User: An aspartate on a helix of thioredoxin, next to a patch formed by two phenylalanines, marks the site this nanobody is designed against.

The thioredoxin target is: MSSTVELTKENFDQTVTENEFVLIDFWASWCGPCRQFAPVYEKAAEENPDLVFGKIDTEAQPELAQAFGIQSIPTLMIVRDQVAVFAQPGALPEAALTDVIGQARKLDMDEVRKSVAEQQAQQGE

The starting nanobody is: QLQLVESGGGLVQAGGSMRLSCAASRNVTLFLTGWHRQAPGKQRELVAKIFLGMTNYADSVKGRFTISRDNTKNTVYLQMNSLKVEDTAVYYCAAYRFSSDKEYWGQGTQVTVSS

Here is the predicted structure of the unmutated complex.
């Protein structure tokens, strides 16, 4: 059984509500770089069982991909506490993915939420 | 079950700025929220959207408009700068939630840009 989870319109809300740290690989079967990234992503999932590694098939879930504004694949996104904290197009090599995961784990989510609220308050004036 | 109320529209001179607000009757954190507009005789078009902090814009407004959302106030904002006459339209707030597949719309607010 794969360590990754297929994300769809039907399970997306529950996944990000029940899990504080969700990675997302946006992919499609026709995408060569996506196939090259898949084993890197799956290995990271096996090495980080405390995190949810999701995959969104952009051909099967076009509305969900559009909601995030995905314009190229693969794209890696990290959602922590229902806030997208990382989004980068391109297949990451293993070392880069490990580094991004490590940096995302170190985020102070109270400070992230405070920073977002402060930016919104300034724009709201 | 979700009500959206727009405010902040009105008359503004070209080159000016205006800020629209959309107050939601409940928390919209897991909603795809955004602004659409409809100019006279035209189809409604997406202007900007925000989902989980990720923003996207129509090409015609990039660099001039900024969407933001304050989840503690259940409010979505659209900051419009460098306004052009072609930005004249009724602006609608919209919200959509994938789990329920339900779409919600506000009543709209008129923005008129004079030359």
């Amino acid at each position: 059984m794969s360590s990754t989870v297929e994300l769809t319109k039907e399970n997306f809300d529950q996944t990000v509500t029940e899990n504080e740290f969700v990675l997302i690989d946006f992919w499609a079967s026709w995408c060569g770089p996506c196939r090259q990234f898949a084993p890197v992503y799956e290995k990271a999932a096996e090495e980080n069982p405390d995190l949810v590694f999701g995959k969104i098939d952009t051909e099967a879930q076009p509305e969900l991909a559009q909601a995030f504004g995905i314009q190229s694949i693969p794209t890696l996104m990290i959602v922590r506490d229902q806030v997208a904290v990382f989004a980068q197009p391109g297949a990451l090599p293993e070392a880069a993915l490990t580094d991004v995961i490590g940096q995302a784990r170190k985020l102070d989510m109270d400070e992230v939420r405070k920073s977002v609220a402060e930016q919104q308050a300034q724009q709201g004036e | 079950q979700l009500q959206l109320v727009e405010s902040g529209g009105g008359l503004v001179q070209a080159g000016g700025s205006m800020r629209l607000s959309c107050a939601a009757s409940r928390n919209v954190t897991l909603f795809l929220t955004g602004w659409h507009r409809q100019a006279p005789g035209k189809q409604r078009e997406l202007v900007a959207k925000i989902f989980l902090g990720m923003t996207n814009y129509a090409d015609s407004v990039k660099g001039r408009f900024t969407i933001s959302r304050d989840n503690t106030k259940n409010t979505v904002y659209l900051q419009m700068n460098s306004l052009k006459v072609e930005d004249t339209a009724v602006y609608y707030c919209a919200a959509y939630r994938f789990s329920s597949d339900k779409e919600y719309w506000g009543q709209g607010t008129q923005v008129t840009v004079s030359s």

How do the two meet?

Expert: All structures and outcomes here come from computation, not experiment. Residues are numbered sequentially along each chain, not by an antibody scheme. That aspartate, Asp13, forms a salt bridge with Arg97 and a hydrogen bond with Ser99, both in the binder's CDR3. The binder's CDR2 covers target Phe12 and Phe68 and reaches the strand around Ala84. Each mutant is compared with the template, the best design so far.

User: What do F51D and N56L do?

Expert: Predicted affinity is much lower, with no reliable pose. In the template's CDR2, Phe51 rests against target Phe12, Ala67 and Phe68, while Asn56 only grazes the site. Burying a charge in that nonpolar patch is probably costly, though the two mutations are not separated.

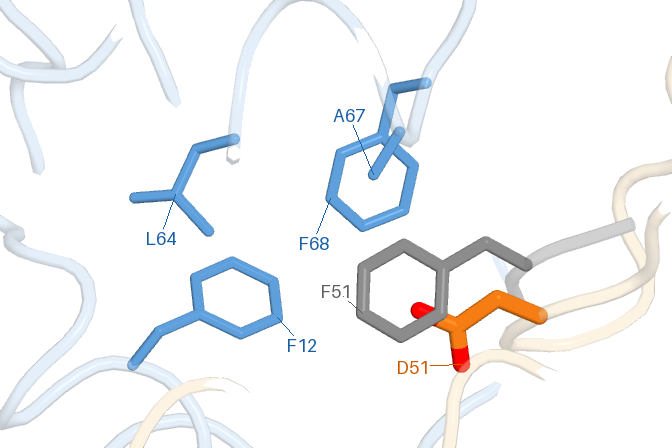
F51D near target Phe12, Ala67 and Phe68, with the old side chain gray, the new one orange and target residues blue. These views use one predicted model apiece and draw its polar contacts as dashes; a bond that most other predictions lack is treated as absent in the text.

User: And S99L alone?

Expert: It gives far lower predicted affinity and no dependable complex. Leucine cannot replace the serine's hydrogen bond to target Asp13, and it likely puts nonpolar bulk beside that carboxylate.

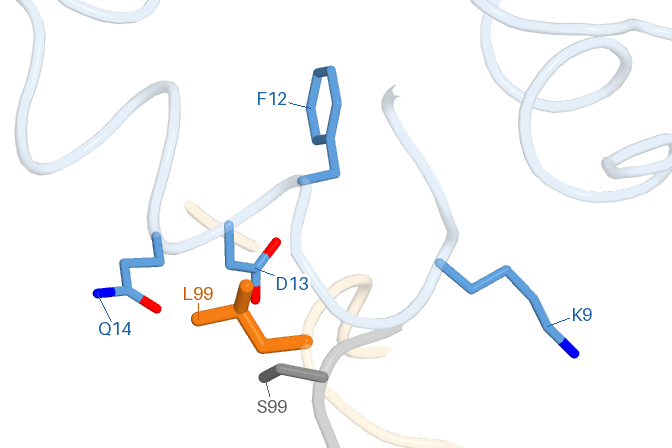
S99L laid onto the template's pose, near target Lys9 and Asp13.

User: What about T29N with L52R?

Expert: Predicted affinity falls sharply, and the pose is uncertain. Thr29 in CDR1 touches target Gln82. Leu52 in CDR2 lies against target Phe12 and Phe68 and shares a backbone hydrogen bond with Ala84. A charged arginine plausibly suits those nonpolar neighbours poorly.

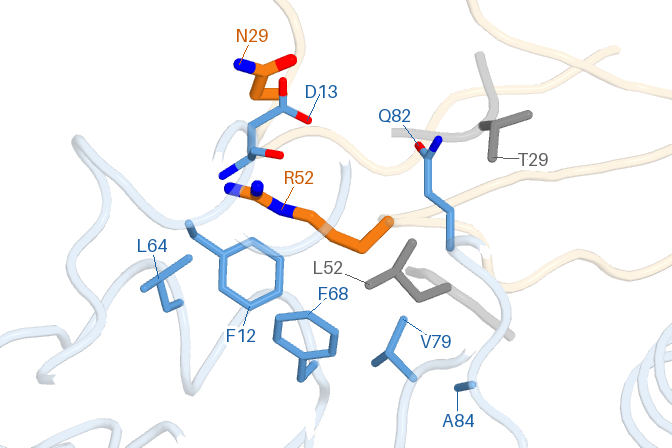
L52R and T29N with target Phe12, Phe68, Gln82 and Ala84.

User: How do L30Q and S99K fare?

Expert: This mutant is much lower in predicted affinity and has no settled pose. The template's Leu30, in CDR1, contacts target Asp13 and Gln82. Lysine at binder position 99 could in principle pair with that aspartate, but an opposite charge is evidently not enough in this combination.

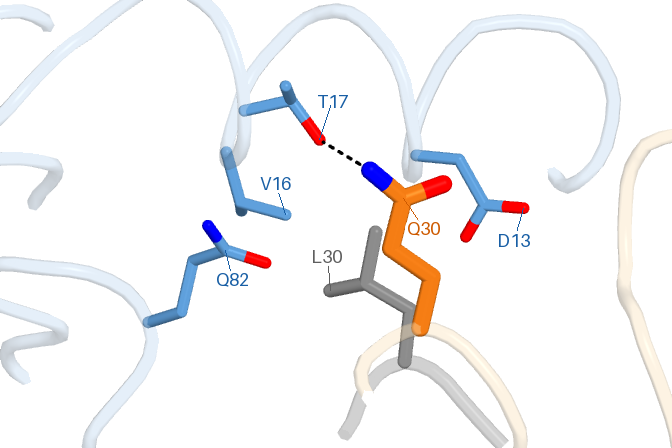
L30Q among target Asp13, Val16, Thr17 and Gln82.

User: What happens with L32R and M54L?

Expert: Predicted affinity is far lower, without a trustworthy pose. Leu32 in CDR1 meets target Ala67, and Met54 in CDR2 reaches target Met77, Ala84 and Ala87. Either the new charge or the swap of a flexible chain for a branched one could be responsible.

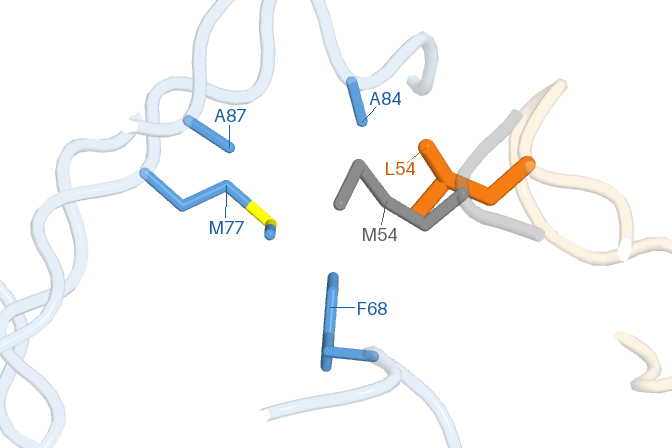
M54L beside target Met77, Ala84 and Ala87.

User: And T29H with R97N?

Expert: The pair lowers predicted affinity and leaves the pose unresolved. Short, neutral asparagine cannot reproduce the salt bridge to target Asp13. That is a likely cause, although histidine near target Gln82 may contribute.

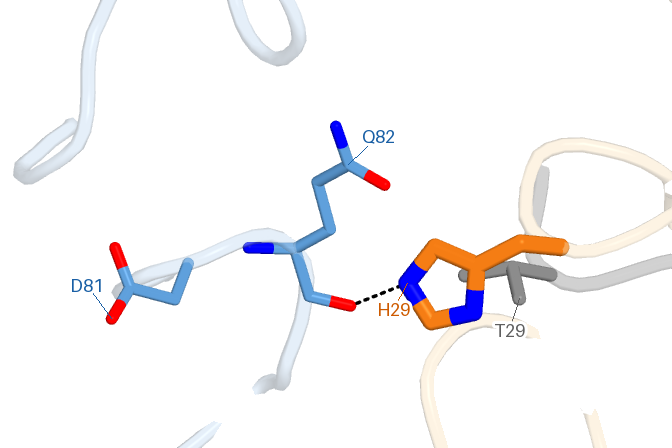
T29H near target Asp81 and Gln82.

User: What does L52T do by itself?

Expert: Predicted affinity drops steeply, and no clear pose emerges. Threonine is shorter and more polar than leucine, so it probably covers target Phe12 and Phe68 poorly. Together with the arginine mutant, this suggests that binder position 52 needs a nonpolar side chain.

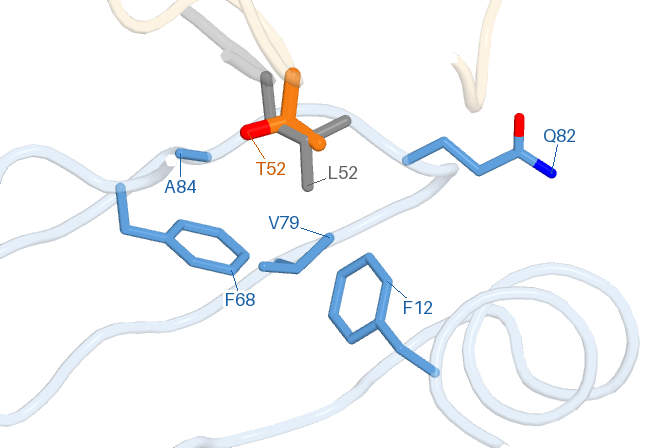
L52T with target Phe12, Phe68 and Val79.

User: How about L30Y and R97N?

Expert: Much lower predicted affinity results, with no reliable placement. Again the arginine that pairs with target Asp13 is gone. The loss exceeds that of the other R97N mutant, hinting that tyrosine fits poorly where the binder's Leu30 sits.

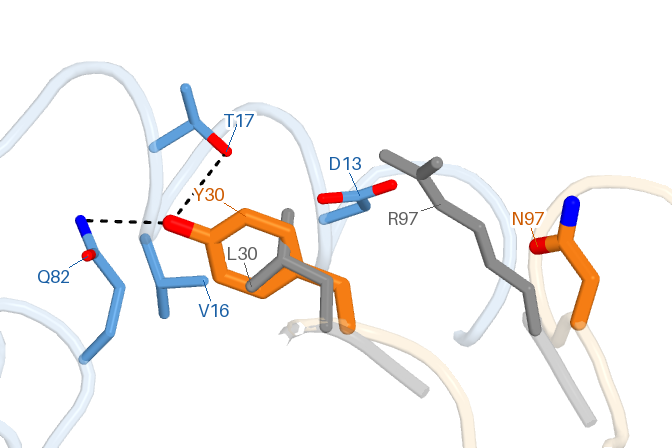
L30Y and R97N around target Asp13 and Gln82.

User: What comes of F51M?

Expert: Predicted affinity is essentially unchanged, and the starting design remains the template. Methionine keeps the contact with target Phe68 but loses Phe12 and Ala67, while binder Leu52 gains target Val79. A ring therefore seems dispensable here if the side chain stays sizeable and nonpolar.

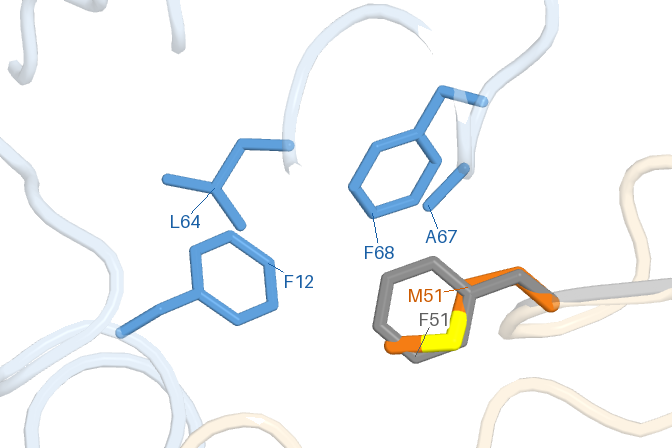
F51M facing target Phe12, Ala67 and Phe68.

User: And L30Y with F98Y?

Expert: Predicted affinity is far lower, and the complex is poorly defined. Phe98 in CDR3 lies against target Lys9, Glu63, Leu64 and Ala67, where an added hydroxyl may not fit. However, L30Y now appears in two large losses and may account for this one.

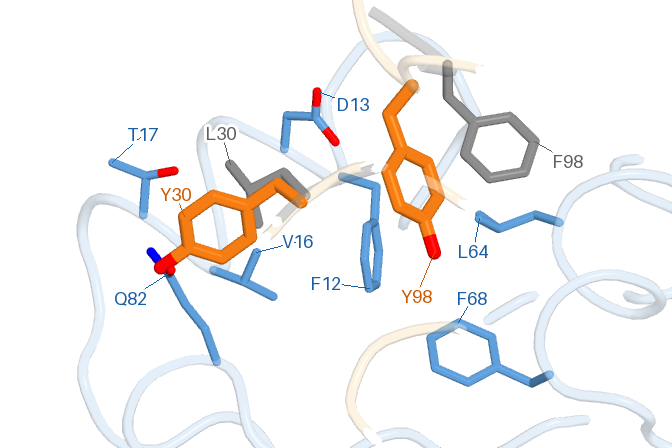
F98Y and L30Y laid onto the template's pose, with target Phe12, Asp13, Leu64 and Gln82.

User: What about T33V and F98L?

Expert: Predicted affinity is higher, and this mutant becomes the template. Binder Leu98 keeps only target Glu63 and Leu64 as partners, and position 33 in CDR1 has no stable target contact before or after. Binder Leu30 also loses target Gln82, and Ser99 sits less snugly on target Asp13 while keeping its hydrogen bond. These contacts do not explain the gain.

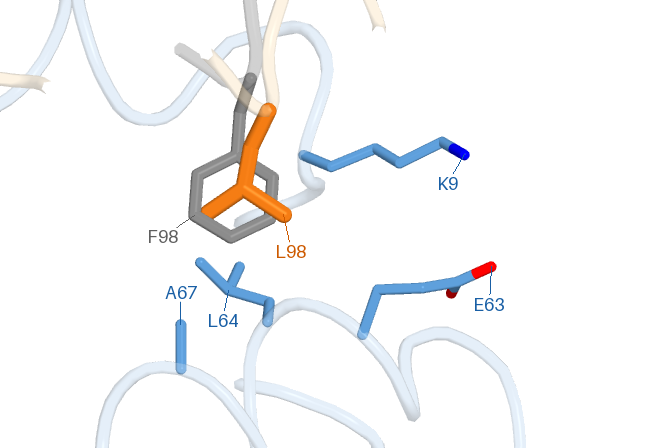
F98L with target Lys9, Glu63, Leu64 and Ala67.

User: How do R97Y and S99R compare with that template?

Expert: They give lower predicted affinity. Binder Tyr97 hydrogen-bonds to target Asp13, while Arg99 takes over the salt bridge and bonds to the backbone of target Glu10. Binder Leu30 regains target Gln82. The contacts look favourable, so the cause is unclear, but the original geometry around the aspartate may matter.

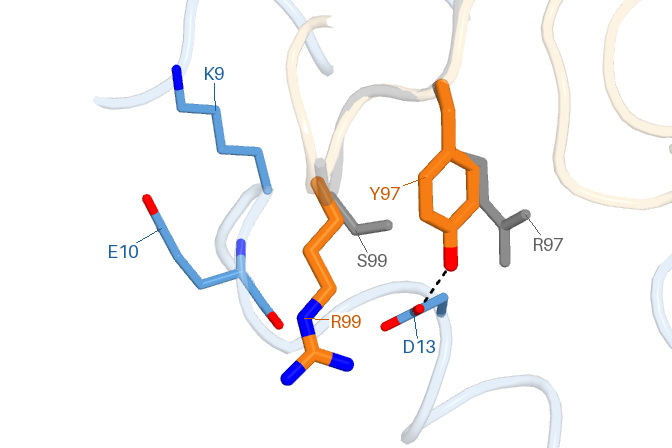
S99R and R97Y near target Glu10 and Asp13.

User: And N56L with S99I?

Expert: Predicted affinity is much lower, with no convincing pose. Isoleucine, like leucine, has no hydroxyl to offer target Asp13, which fits the S99L result. N56L may add to the loss.

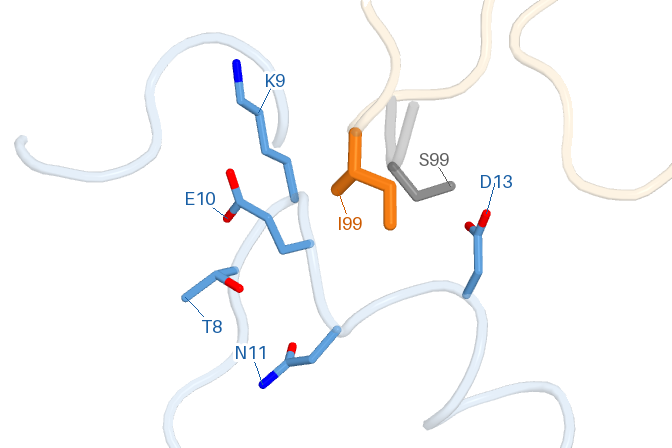
S99I laid onto the template's pose, beside target Lys9, Glu10 and Asp13.

User: What do T29A and G53N do?

Expert: They raise predicted affinity, and both enter the template. In CDR2, where glycine makes no lasting contact, Asn53 lies against target Val83 and Ala84 and hydrogen-bonds to the Ala84 backbone. Binder Leu52 gives up its own bond there and its contact with target Phe12, while Ser99 gains target Glu10. Binder Ala29 loses only a faint touch on target Gln82, so the asparagine is the likelier contributor, though it is not tested alone.

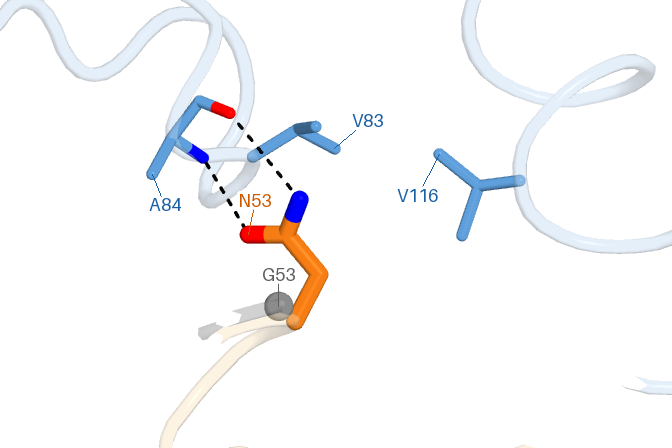
G53N beside target Val83, Ala84 and Val116.

User: What happens with N53M and Y96Q?

Expert: Predicted affinity ends up far lower, and the pose is unreliable. A methionine side chain cannot donate the asparagine's hydrogen bond to target Ala84. Tyr96 in CDR3 only brushes target Lys9, but replacing it could alter the loop's shape.

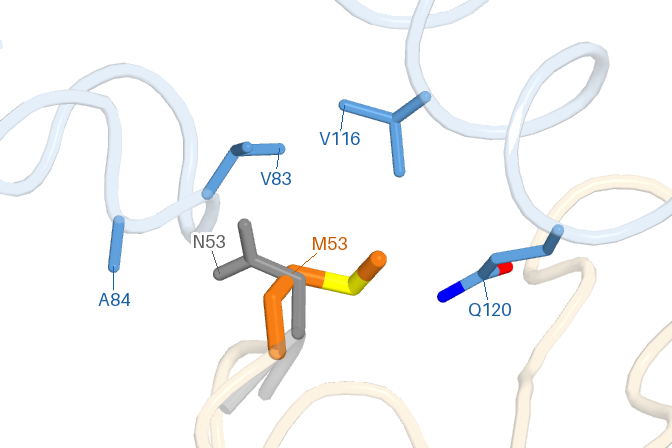
N53M near target Val83, Ala84 and Gln120.

User: And N56Q alone?

Expert: Higher predicted affinity makes this the new template. Where asparagine only skims target Gly69, glutamine settles against it and hydrogen-bonds to the backbones of target Gln66 and Ala67. One extra methylene apparently brings the amide within reach. Binder Lys49 loses its bond to target Gln66, and binder Met54 replaces Leu52 against target Phe68.

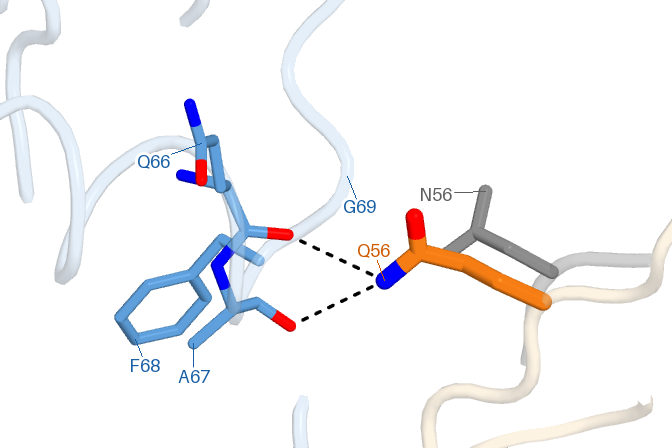
N56Q with target Gln66, Ala67 and Gly69.

User: How about F51Y and T55G?

Expert: Predicted affinity is higher, and both mutations are kept. Binder Tyr51 holds the same contacts with target Phe12, Ala67 and Phe68, and position 55 in CDR2 has no stable contact either way. Binder Leu52 returns to target Phe68 in place of Met54, and binder Asp101 approaches the like-charged target Glu63. Glycine may let the loop settle differently, but neither mutation can be credited alone.

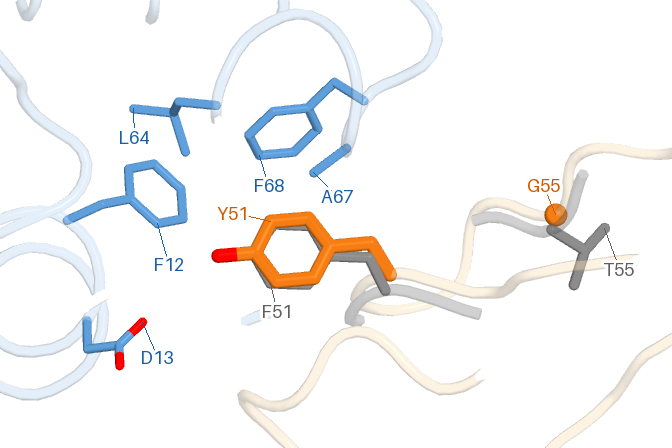
F51Y and T55G with target Phe12, Ala67 and Phe68.

User: Which design stands best overall?

Expert: The one carrying T29A, T33V, F51Y, G53N, T55G, N56Q and F98L, which has much higher predicted affinity than the start and a confidently modelled interface.

Its sequence is: QLQLVESGGGLVQAGGSMRLSCAASRNVALFLVGWHRQAPGKQRELVAKIYLNMGQYADSVKGRFTISRDNTKNTVYLQMNSLKVEDTAVYYCAAYRLSSDKEYWGQGTQVTVSS

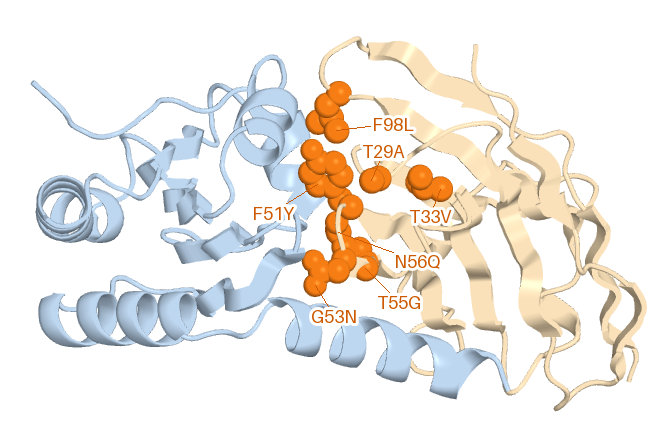
The whole final complex, with the target pale blue, the binder pale orange and side chains that differ from the start as orange spheres.

User: What does this target want from a binder?

Expert: The predictions favor nonpolar cover for the patch around target Phe12 and Phe68, with an aromatic residue or methionine at binder position 51 and leucine at 52. At its edges they favor amides that reach the target's backbone: binder Asn53 for target Ala84, and binder Gln56 for target Gln66 and Ala67. Around target Asp13 they favor the binder's Arg97, Ser99 and Leu30, with Leu98 nearby against target Lys9 and Glu63.

They disfavor threonine at binder position 52 and bulky nonpolar residues at 99. With less certainty, because the evidence comes from paired mutations, they also argue against charge at 51 or 52, tyrosine or glutamine at 30, long basic side chains at 99, and giving up Arg97.